The target is a DUF5329 domain-containing protein from Pseudomonadota.

Target sequence: MRALLVATLLVASATAMASPPPATQREIAGLFSTLERSGCRFARNGSWYDAGKARAHLQDKYNYLLRRDAITRTEDFIELAATRSSMSGRAYLVQCPGASAIESGPWFRNALVKLRSAH

Starting minibinder sequence: MSNKILVLNLKFKYTKKAYEKLEKELKKAYKKFEKGEIKQIKFVVELESGAVLSGVYWKENGEHFLILTGVSEENKRLAEFLYNLWMG

The predicted pose of the binder on its target:
């Protein structure tokens, strides 16, 4: 399955002048790494994607939010990028091997707790 | 089975209200698309300058497609908003 993005994309190099705090940036990087290594799959609007495609999609949303200076805390990233579809408002789902699907928001919040506990 | 294409002609200027109106209209069209009432959404957004940004959205074999035409420095921020709305 693939999400073909056919758009005349404006490639804006990182033009946002405000960055999230370094600790927030490290935590978000940790969440991306957790997703990529998870072996889970990700649902958006009824279509399922592997972790690599999900990471790419989430990176696009994160970059958009950075350009809008919308991210101060890691929880802002989870709520604004990783929880629900922009168009439909439907929650993203995560399904890990051997488990039932759950909503993406709770999944990322749990991952964040673990990252913070591990130092 | 309908092969209908919804066409929207919209005006836009860079205000909070205009962003909200544009989003509301596009979400309304998307609901018709989700219900299967239409198969494709075309929209044309005219800025105060007369510049035009056009888009076509459809789904094929489980994949979502958006084509934006007429992207320029003047409408770049609008184009980024539309991309994130449709594809995010």
């Amino acid at each position: 399955m693939r999400a073909l993005l056919v758009a005349t994309l404006l490639v804006a190099s990182a033009t946002a002048m405000a960055s999230p705090p370094p600790a927030t940036q490290r935590e978000i990087a940790g969440l991306f790494s957790t997703l990529e290594r998870s072996g889970c799959r990700f649902a958006r609007n009824g279509s399922w994607y592997d972790a690599g495609k999900a990471r790419a999609h989430l990176q696009d949303k994160y970059n958009y939010l950075l350009r809008r200076d919308a991210i101060t805390r890691t929880e802002d990233f989870i709520e604004l990028a990783a929880t629900r579809s922009s168009m439909s408002g439907r929650a993203y789902l995560v399904q890990c091997p051997g488990a039932s699907a759950i909503e993406s928001g709770p999944w990322f919040r749990n991952a964040l707790v673990k990252l913070r506990s591990a130092h | 089975m309908s092969n209908k294409i919804l066409v929207l002609n919209l005006k836009f200027k860079y205000t909070k209200k205009a962003y909200e109106k544009l989003e509301k209209e596009l979400k309304k069209a998307y609901k018709k698309f989700e219900k299967g009432e239409i198969k494709q959404i075309k929209f044309v957004v005219e800025l105060e300058s007369g510049a035009v940004l056009s888009g076509v959205y459809w789904k094929e074999n489980g994949e979502h497609f958006l084509i934006l035409t007429g992207v320029s420095e003047e409408n770049k921020r609008l184009a980024e908003f539309l991309y994130n709305l449709w594809m995010g």

All the structures and outcomes that follow are computed by a model, and none has been measured.

## Design 1: N61D and R77K

What happens when the starting binder takes N61D in a loop and R77K in helix 2? The model sees no real change from the parent, meaning the best design so far, so neither mutation is kept. Position 61 makes no steady contact in either form. R77 sits near the target's like-charged R68 and K77 does not, but lysine is still positive, and the swap brings no evident gain.

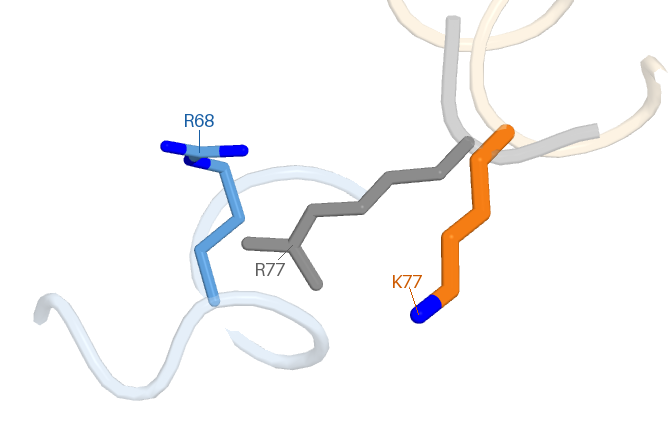
R77K beside target R68, with the old side chain in gray, the new one in orange and the target in blue. Only one of the repeated predictions is pictured each time, with dashes for its possible hydrogen bonds; the text follows the consensus of the predictions, so the two can differ.

## Design 2: L68F and V71G

How does the binder take L68F in strand 4 with V71G in the following loop? The modelled interface deteriorates. L68 grazes the target's A7 and V71 rests against its L10, whereas neither replacement holds a contact. The backbones of binder W86 and G88 also lose their hydrogen bonds to target R44, which suggests that the disturbance reaches the binder's C-terminus.

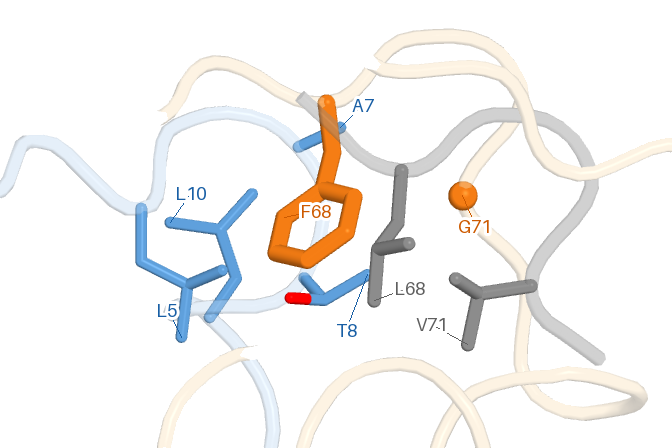
L68F and V71G with target L5, A7, T8 and L10.

## Design 3: E34R and F65I

What about E34R in helix 1 and F65I in strand 4? This design is less likely to bind, by the model. R34 lies against target R90, placing like charges together where glutamate offered an opposite one, and I65 gives up phenylalanine's contact with target L4. Binder K59 gains a hydrogen bond to target S47, but backbone bonds to target S86 and R44 disappear. Either mutation could be responsible.

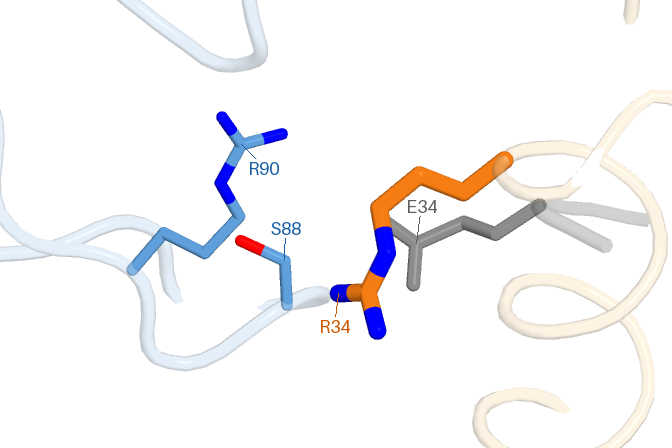
E34R with target S88 and R90.

## Design 4: E63K and F81L

Does it help to combine E63K in strand 4 with F81L in helix 2? The pair is predicted to be damaging. E63 brushes the target's M1 and R2, and reversing its charge ends that contact. Position 81 touches target Y64 only lightly before and after, with leucine also grazing R68. Binder W86 and G88 again lose their backbone bonds to target R44, though the small local changes do not show why.

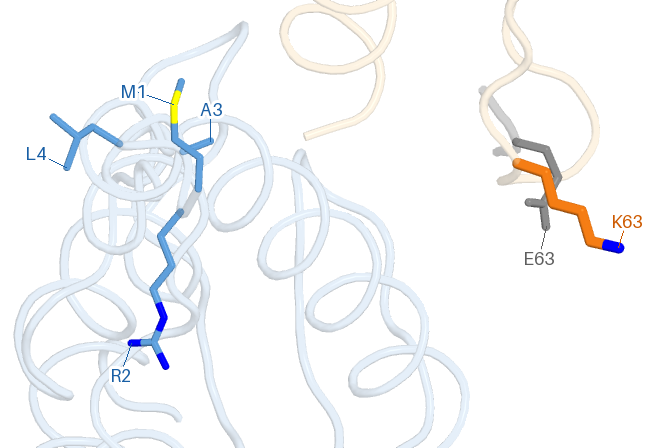
E63K with target M1, R2, A3 and L4.

## Design 5: E63M and L68S

How do E63M and L68S, both in strand 4, fare together? The binder becomes far less likely to bind, by the model, which can no longer place it reliably. The original residues only skim the target's N-terminal segment, so their contacts hardly explain this. Trading leucine for a small polar serine may weaken the binder's own fold.

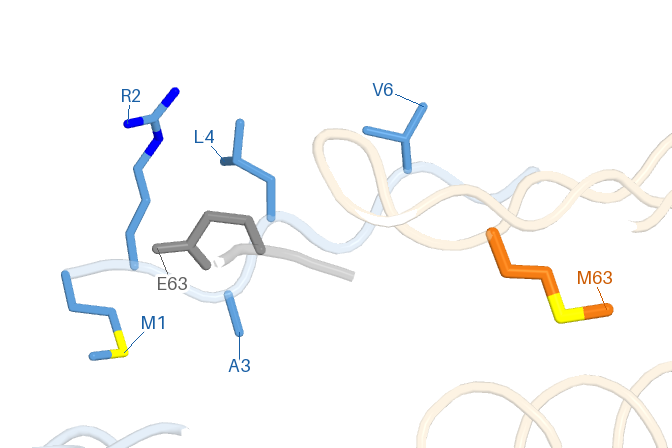
E63M, laid onto the parent's pose, with target M1, R2, A3, L4 and V6.

## Design 6: L22I and W86F

What follows from L22I in helix 1 and W86F in helix 2? The modelled interface improves, and this design becomes the parent. Position 22 stays clear of the target. Like tryptophan, F86 lies against target M87 and bonds through its backbone to R44. Binder E80 now nestles against target R67 and the N84 side chain bonds to target S86, while binder Y30 slips off target S88. The smaller ring may let the helix settle better, although L22I could contribute from within the fold.

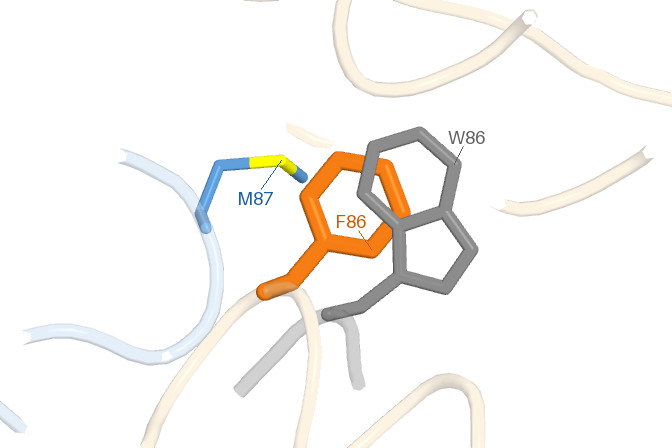
W86F with target M87.

## Design 7: L66F and L85Q

Can the new parent accommodate L66F in strand 4 and L85Q in helix 2? The model finds the result less likely to bind. Position 66 has no lasting target contact either way. Q85 keeps the backbone-to-backbone hydrogen bond with target M87 but loses leucine's side-chain contact with it, plausibly because a polar amide suits methionine poorly. Binder Y30 returning to target S88 and binder M87 bonding to target R44 do not make up the difference.

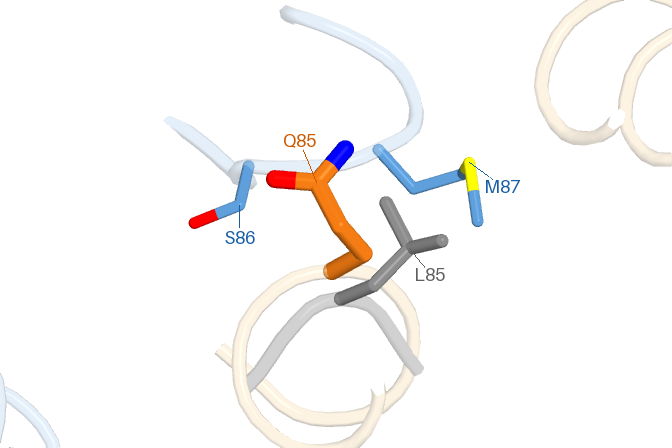
L85Q with target S86 and M87.

## Design 8: F65Q and E80F

What do F65Q in strand 4 and E80F in helix 2 bring? They are predicted to be damaging. In this parent, position 65 is already off the target. E80 forms salt bridges with target R67 and R68, which phenylalanine cannot do. F80 still lies against target Y64 and R67 and adds L9 and V11, but binder R77 loses its backbone bond to target R68. Charge pairing seems more useful here than extra hydrophobic contact.

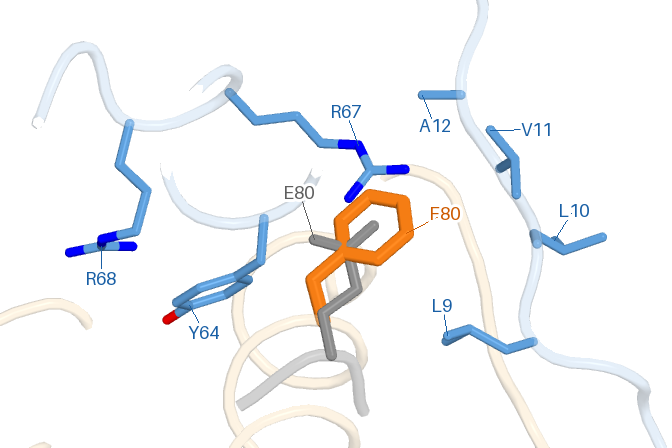
E80F with target L9, L10, V11, A12, Y64, R67 and R68.

## Design 9: L68I and G88A

Do two small changes, L68I in strand 4 and G88A at the C-terminus, matter? Yes, the modelled interface deteriorates. I68 drops a faint contact with target V6. A88 meets target K61 and keeps the backbone bond to Y92, but loses glycine's bonds to R44 and S86. The backbones of binder N84 and F86 let go of target S86 and R44 too. Even a methyl group may hinder the shape this tail needs.

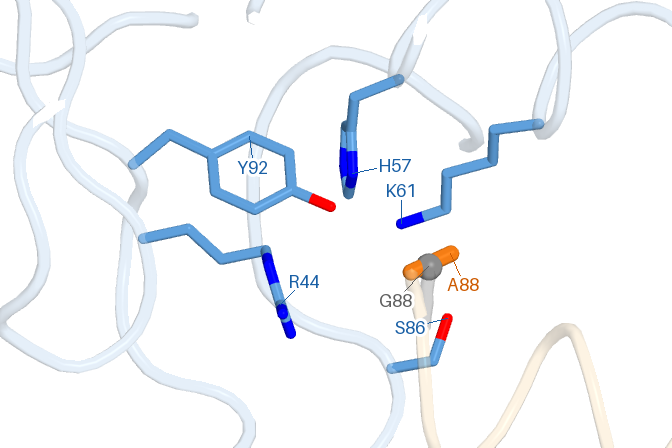
G88A with target R44, H57, K61, S86 and Y92.

## Design 10: I67K and N84H

Where do I67K in strand 4 and N84H in helix 2 lead? The pair is predicted to be advantageous, and both mutations pass into the next parent. K67 gives up a slight touch on target L4 and V6. H84 preserves asparagine's contact with target Y64 and its hydrogen bonds to S86, and also reaches K61. A ring that can both pack and hydrogen-bond is a plausible source of the gain, though its effect is not separated from that of I67K.

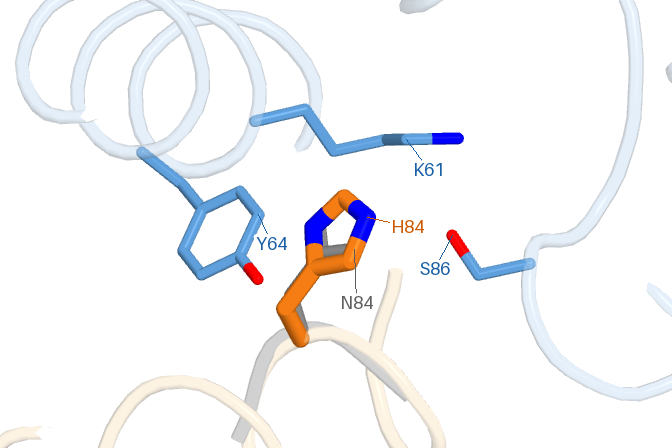
N84H with target K61, Y64 and S86.

## Design 11: N9K and V52K

What if N9K in strand 1 and V52K in strand 3 add positive charge? They are predicted to be tolerated, with no clear benefit, so the parent stays. Neither position holds a target contact before or after, which fits the unchanged outcome.

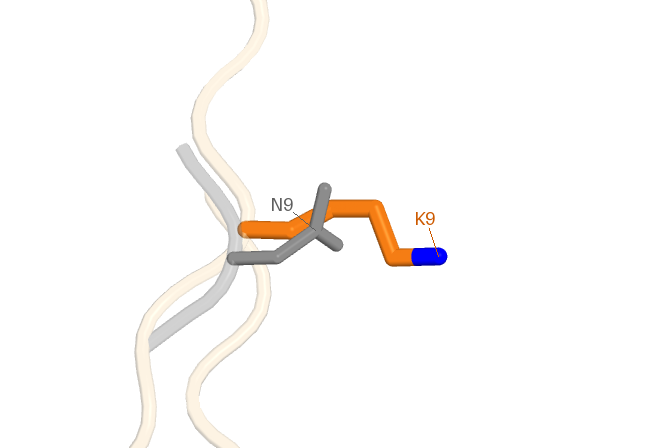
N9K, with no target residue close enough to draw.

## Design 12: G70N and M87Q

How does the binder respond to G70N in a loop and M87Q at the end of helix 2? It is less likely to bind, by the model. Position 70 remains away from the target. Binder M87 bonds through its backbone to target R44 and H57, but Q87 keeps only H57. Nearby contacts rearrange: binder H84 leaves target K61 and loses its side-chain bond to S86, while binder L85 switches its backbone bond from target M87 to S86.

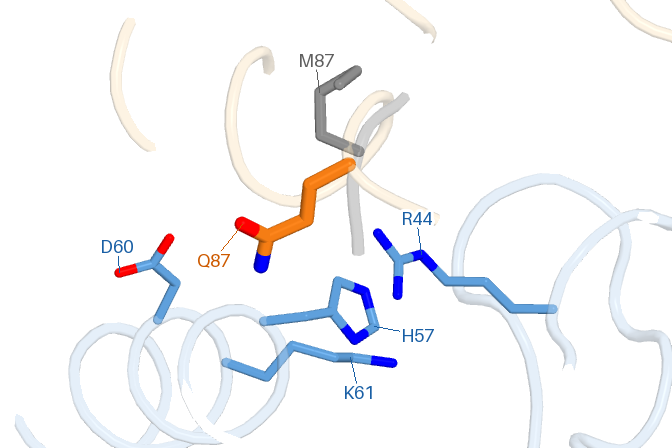
M87Q with target R44, H57, D60 and K61.

## Design 13: N9K and G70N

What happens when N9K and G70N are paired with each other? The modelled interface is essentially unchanged, and the parent is retained. Neither residue engages the target. Since G70N is tolerated here, M87Q is the likelier cause of the decline in design 12.

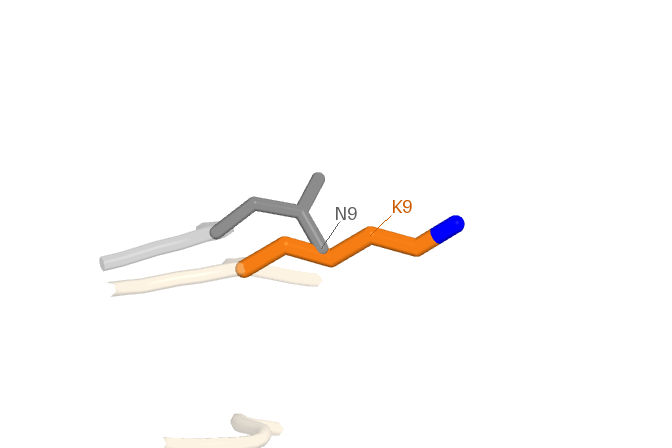
N9K, with no target residue within drawing range.

## Design 14: Y30M and H84Y

What comes of Y30M in helix 1 with H84Y in helix 2? The modelled interface deteriorates sharply. Y30 hydrogen-bonds to target N45 and leans on M87 and S88, whereas methionine keeps only M87. Y84 still contacts target K61, Y64 and S86, but lacks histidine's side-chain bond to S86. Both mutations remove a polar link, so the cost cannot be assigned to one.

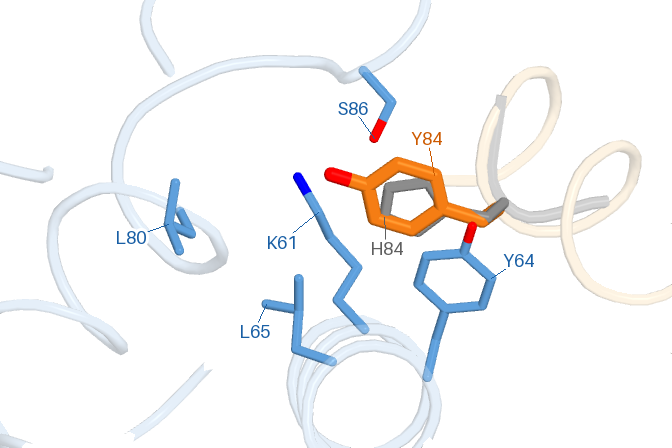
H84Y with target K61, Y64, L65, L80 and S86.

## Design 15: H84N and M87F

Does restoring asparagine with H84N, alongside M87F, pay off? No, the model rates this design less likely to bind. N84 touches only target Y64, losing K61 and the hydrogen bonds to S86, while F87 keeps the backbone bonds to target R44 and H57. Asparagine does bond to S86 in design 6, so the new phenylalanine may be shifting the end of the helix.

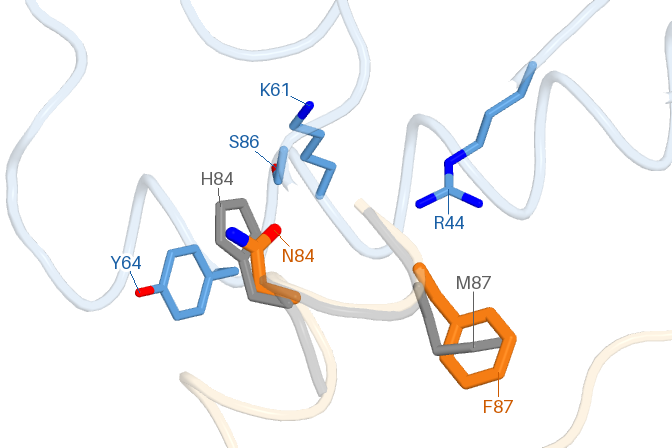
H84N and M87F with target R44, K61, Y64 and S86.

## Design 16: L26E and R77Y

How do L26E in helix 1 and R77Y in helix 2 work out? They are predicted to be severely damaging. Y77 removes the like charge near target R68 and only grazes it. E26 presses a charged group against target M87, which leucine merely brushes. Binder K27 and Y57 gain target contacts, but Y30 loses target N45, E80 its salt bridge to R68, and H84 its hold on K61. A carboxylate beside the hydrophobic methionine is a plausible culprit.

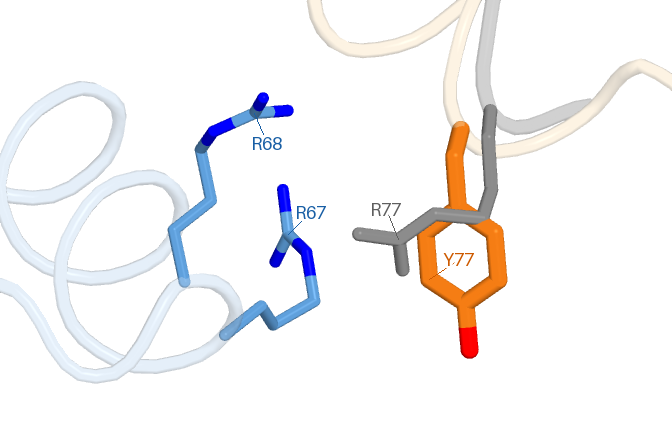
R77Y with target R67 and R68.

## Design 17: L85A and F86V

What if L85A and F86V shrink neighbouring side chains in helix 2? Binding becomes much less likely, by the model. A85 keeps its backbone bond to target M87 but loses the side-chain contact. V86 still touches that methionine but no longer bonds to target R44. Binder K27 also leaves target M87, and Y30 loses target N45. The smaller residues probably leave the methionine poorly enclosed.

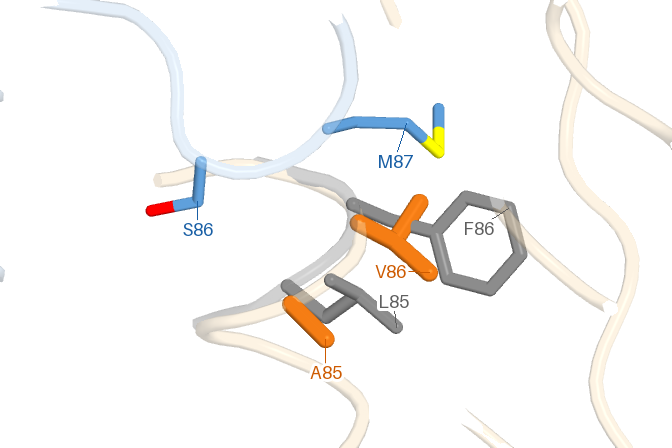
L85A and F86V with target S86 and M87.

## Design 18: F86Q and G88Y

What is the effect of F86Q in helix 2 with G88Y at the C-terminus? The pair is predicted to be highly damaging, and the model finds no dependable placement for the binder. In the parent, F86 covers target M87 and both backbones bond to R44, with G88 also reaching Y92. A polar side chain at 86 and a bulky one at 88 could each upset this arrangement.

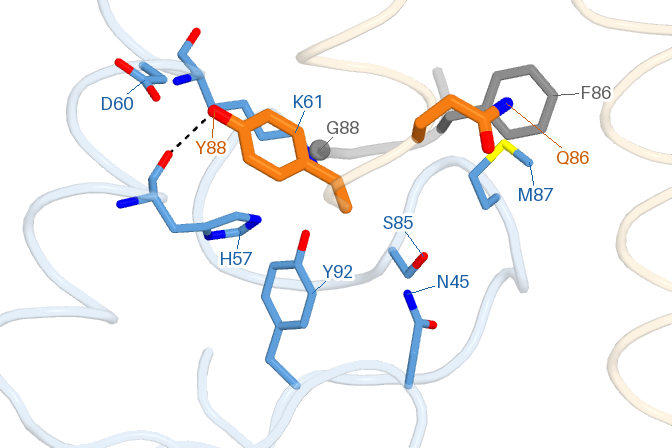
F86Q and G88Y with target N45, H57, D60, K61, S85, M87 and Y92.

## What this target wants

The best is design 10, which carries L22I, I67K, N84H and W86F. It has a confidently modelled interface and is predicted to be far more likely to bind than the start.

Final sequence: MSNKILVLNLKFKYTKKAYEKIEKELKKAYKKFEKGEIKQIKFVVELESGAVLSGVYWKENGEHFLKLTGVSEENKRLAEFLYHLFMG

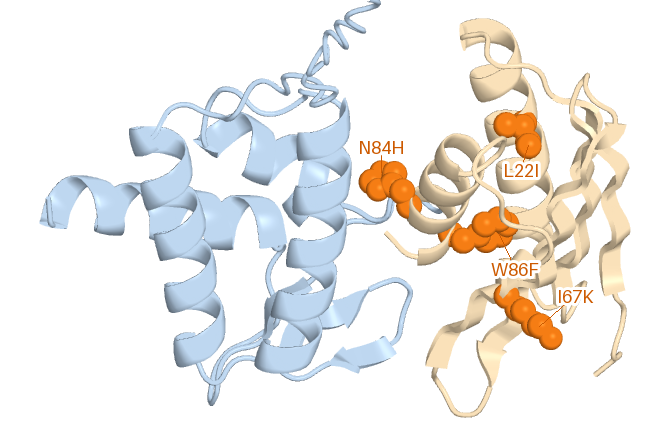
The final complex, with the target pale blue, the binder pale orange and the mutated side chains as orange spheres.

The predictions favor an interface carried by the binder's helix 2 and C-terminus, supported by helix 1. Because the mutations come in pairs, individual preferences are inferences.

Target M87 appears to want substantial hydrophobic neighbours: leucine at binder 85 and phenylalanine at 86, joined by K27 and Y30, which also bonds to target N45. Histidine suits binder 84, contacting target K61 and Y64 while hydrogen-bonding to S86. The backbone of binder 86 to 88 bonds to target R44, H57 and Y92, and does best with methionine at 87 and glycine at 88. Glutamates at binder 80 and 34 complement the target's arginines, the first pairing with R67 and R68 and the second with R90.

The predictions argue against small or polar residues at binder 85 and 86, a side chain at 88, a negative charge at 26, and the loss of either glutamate. They also favor keeping L68, since every design replacing it fares worse. Binder positions 9, 52, 61 and 70, which make no steady target contact, tolerate the changes tried but offer no predicted gain.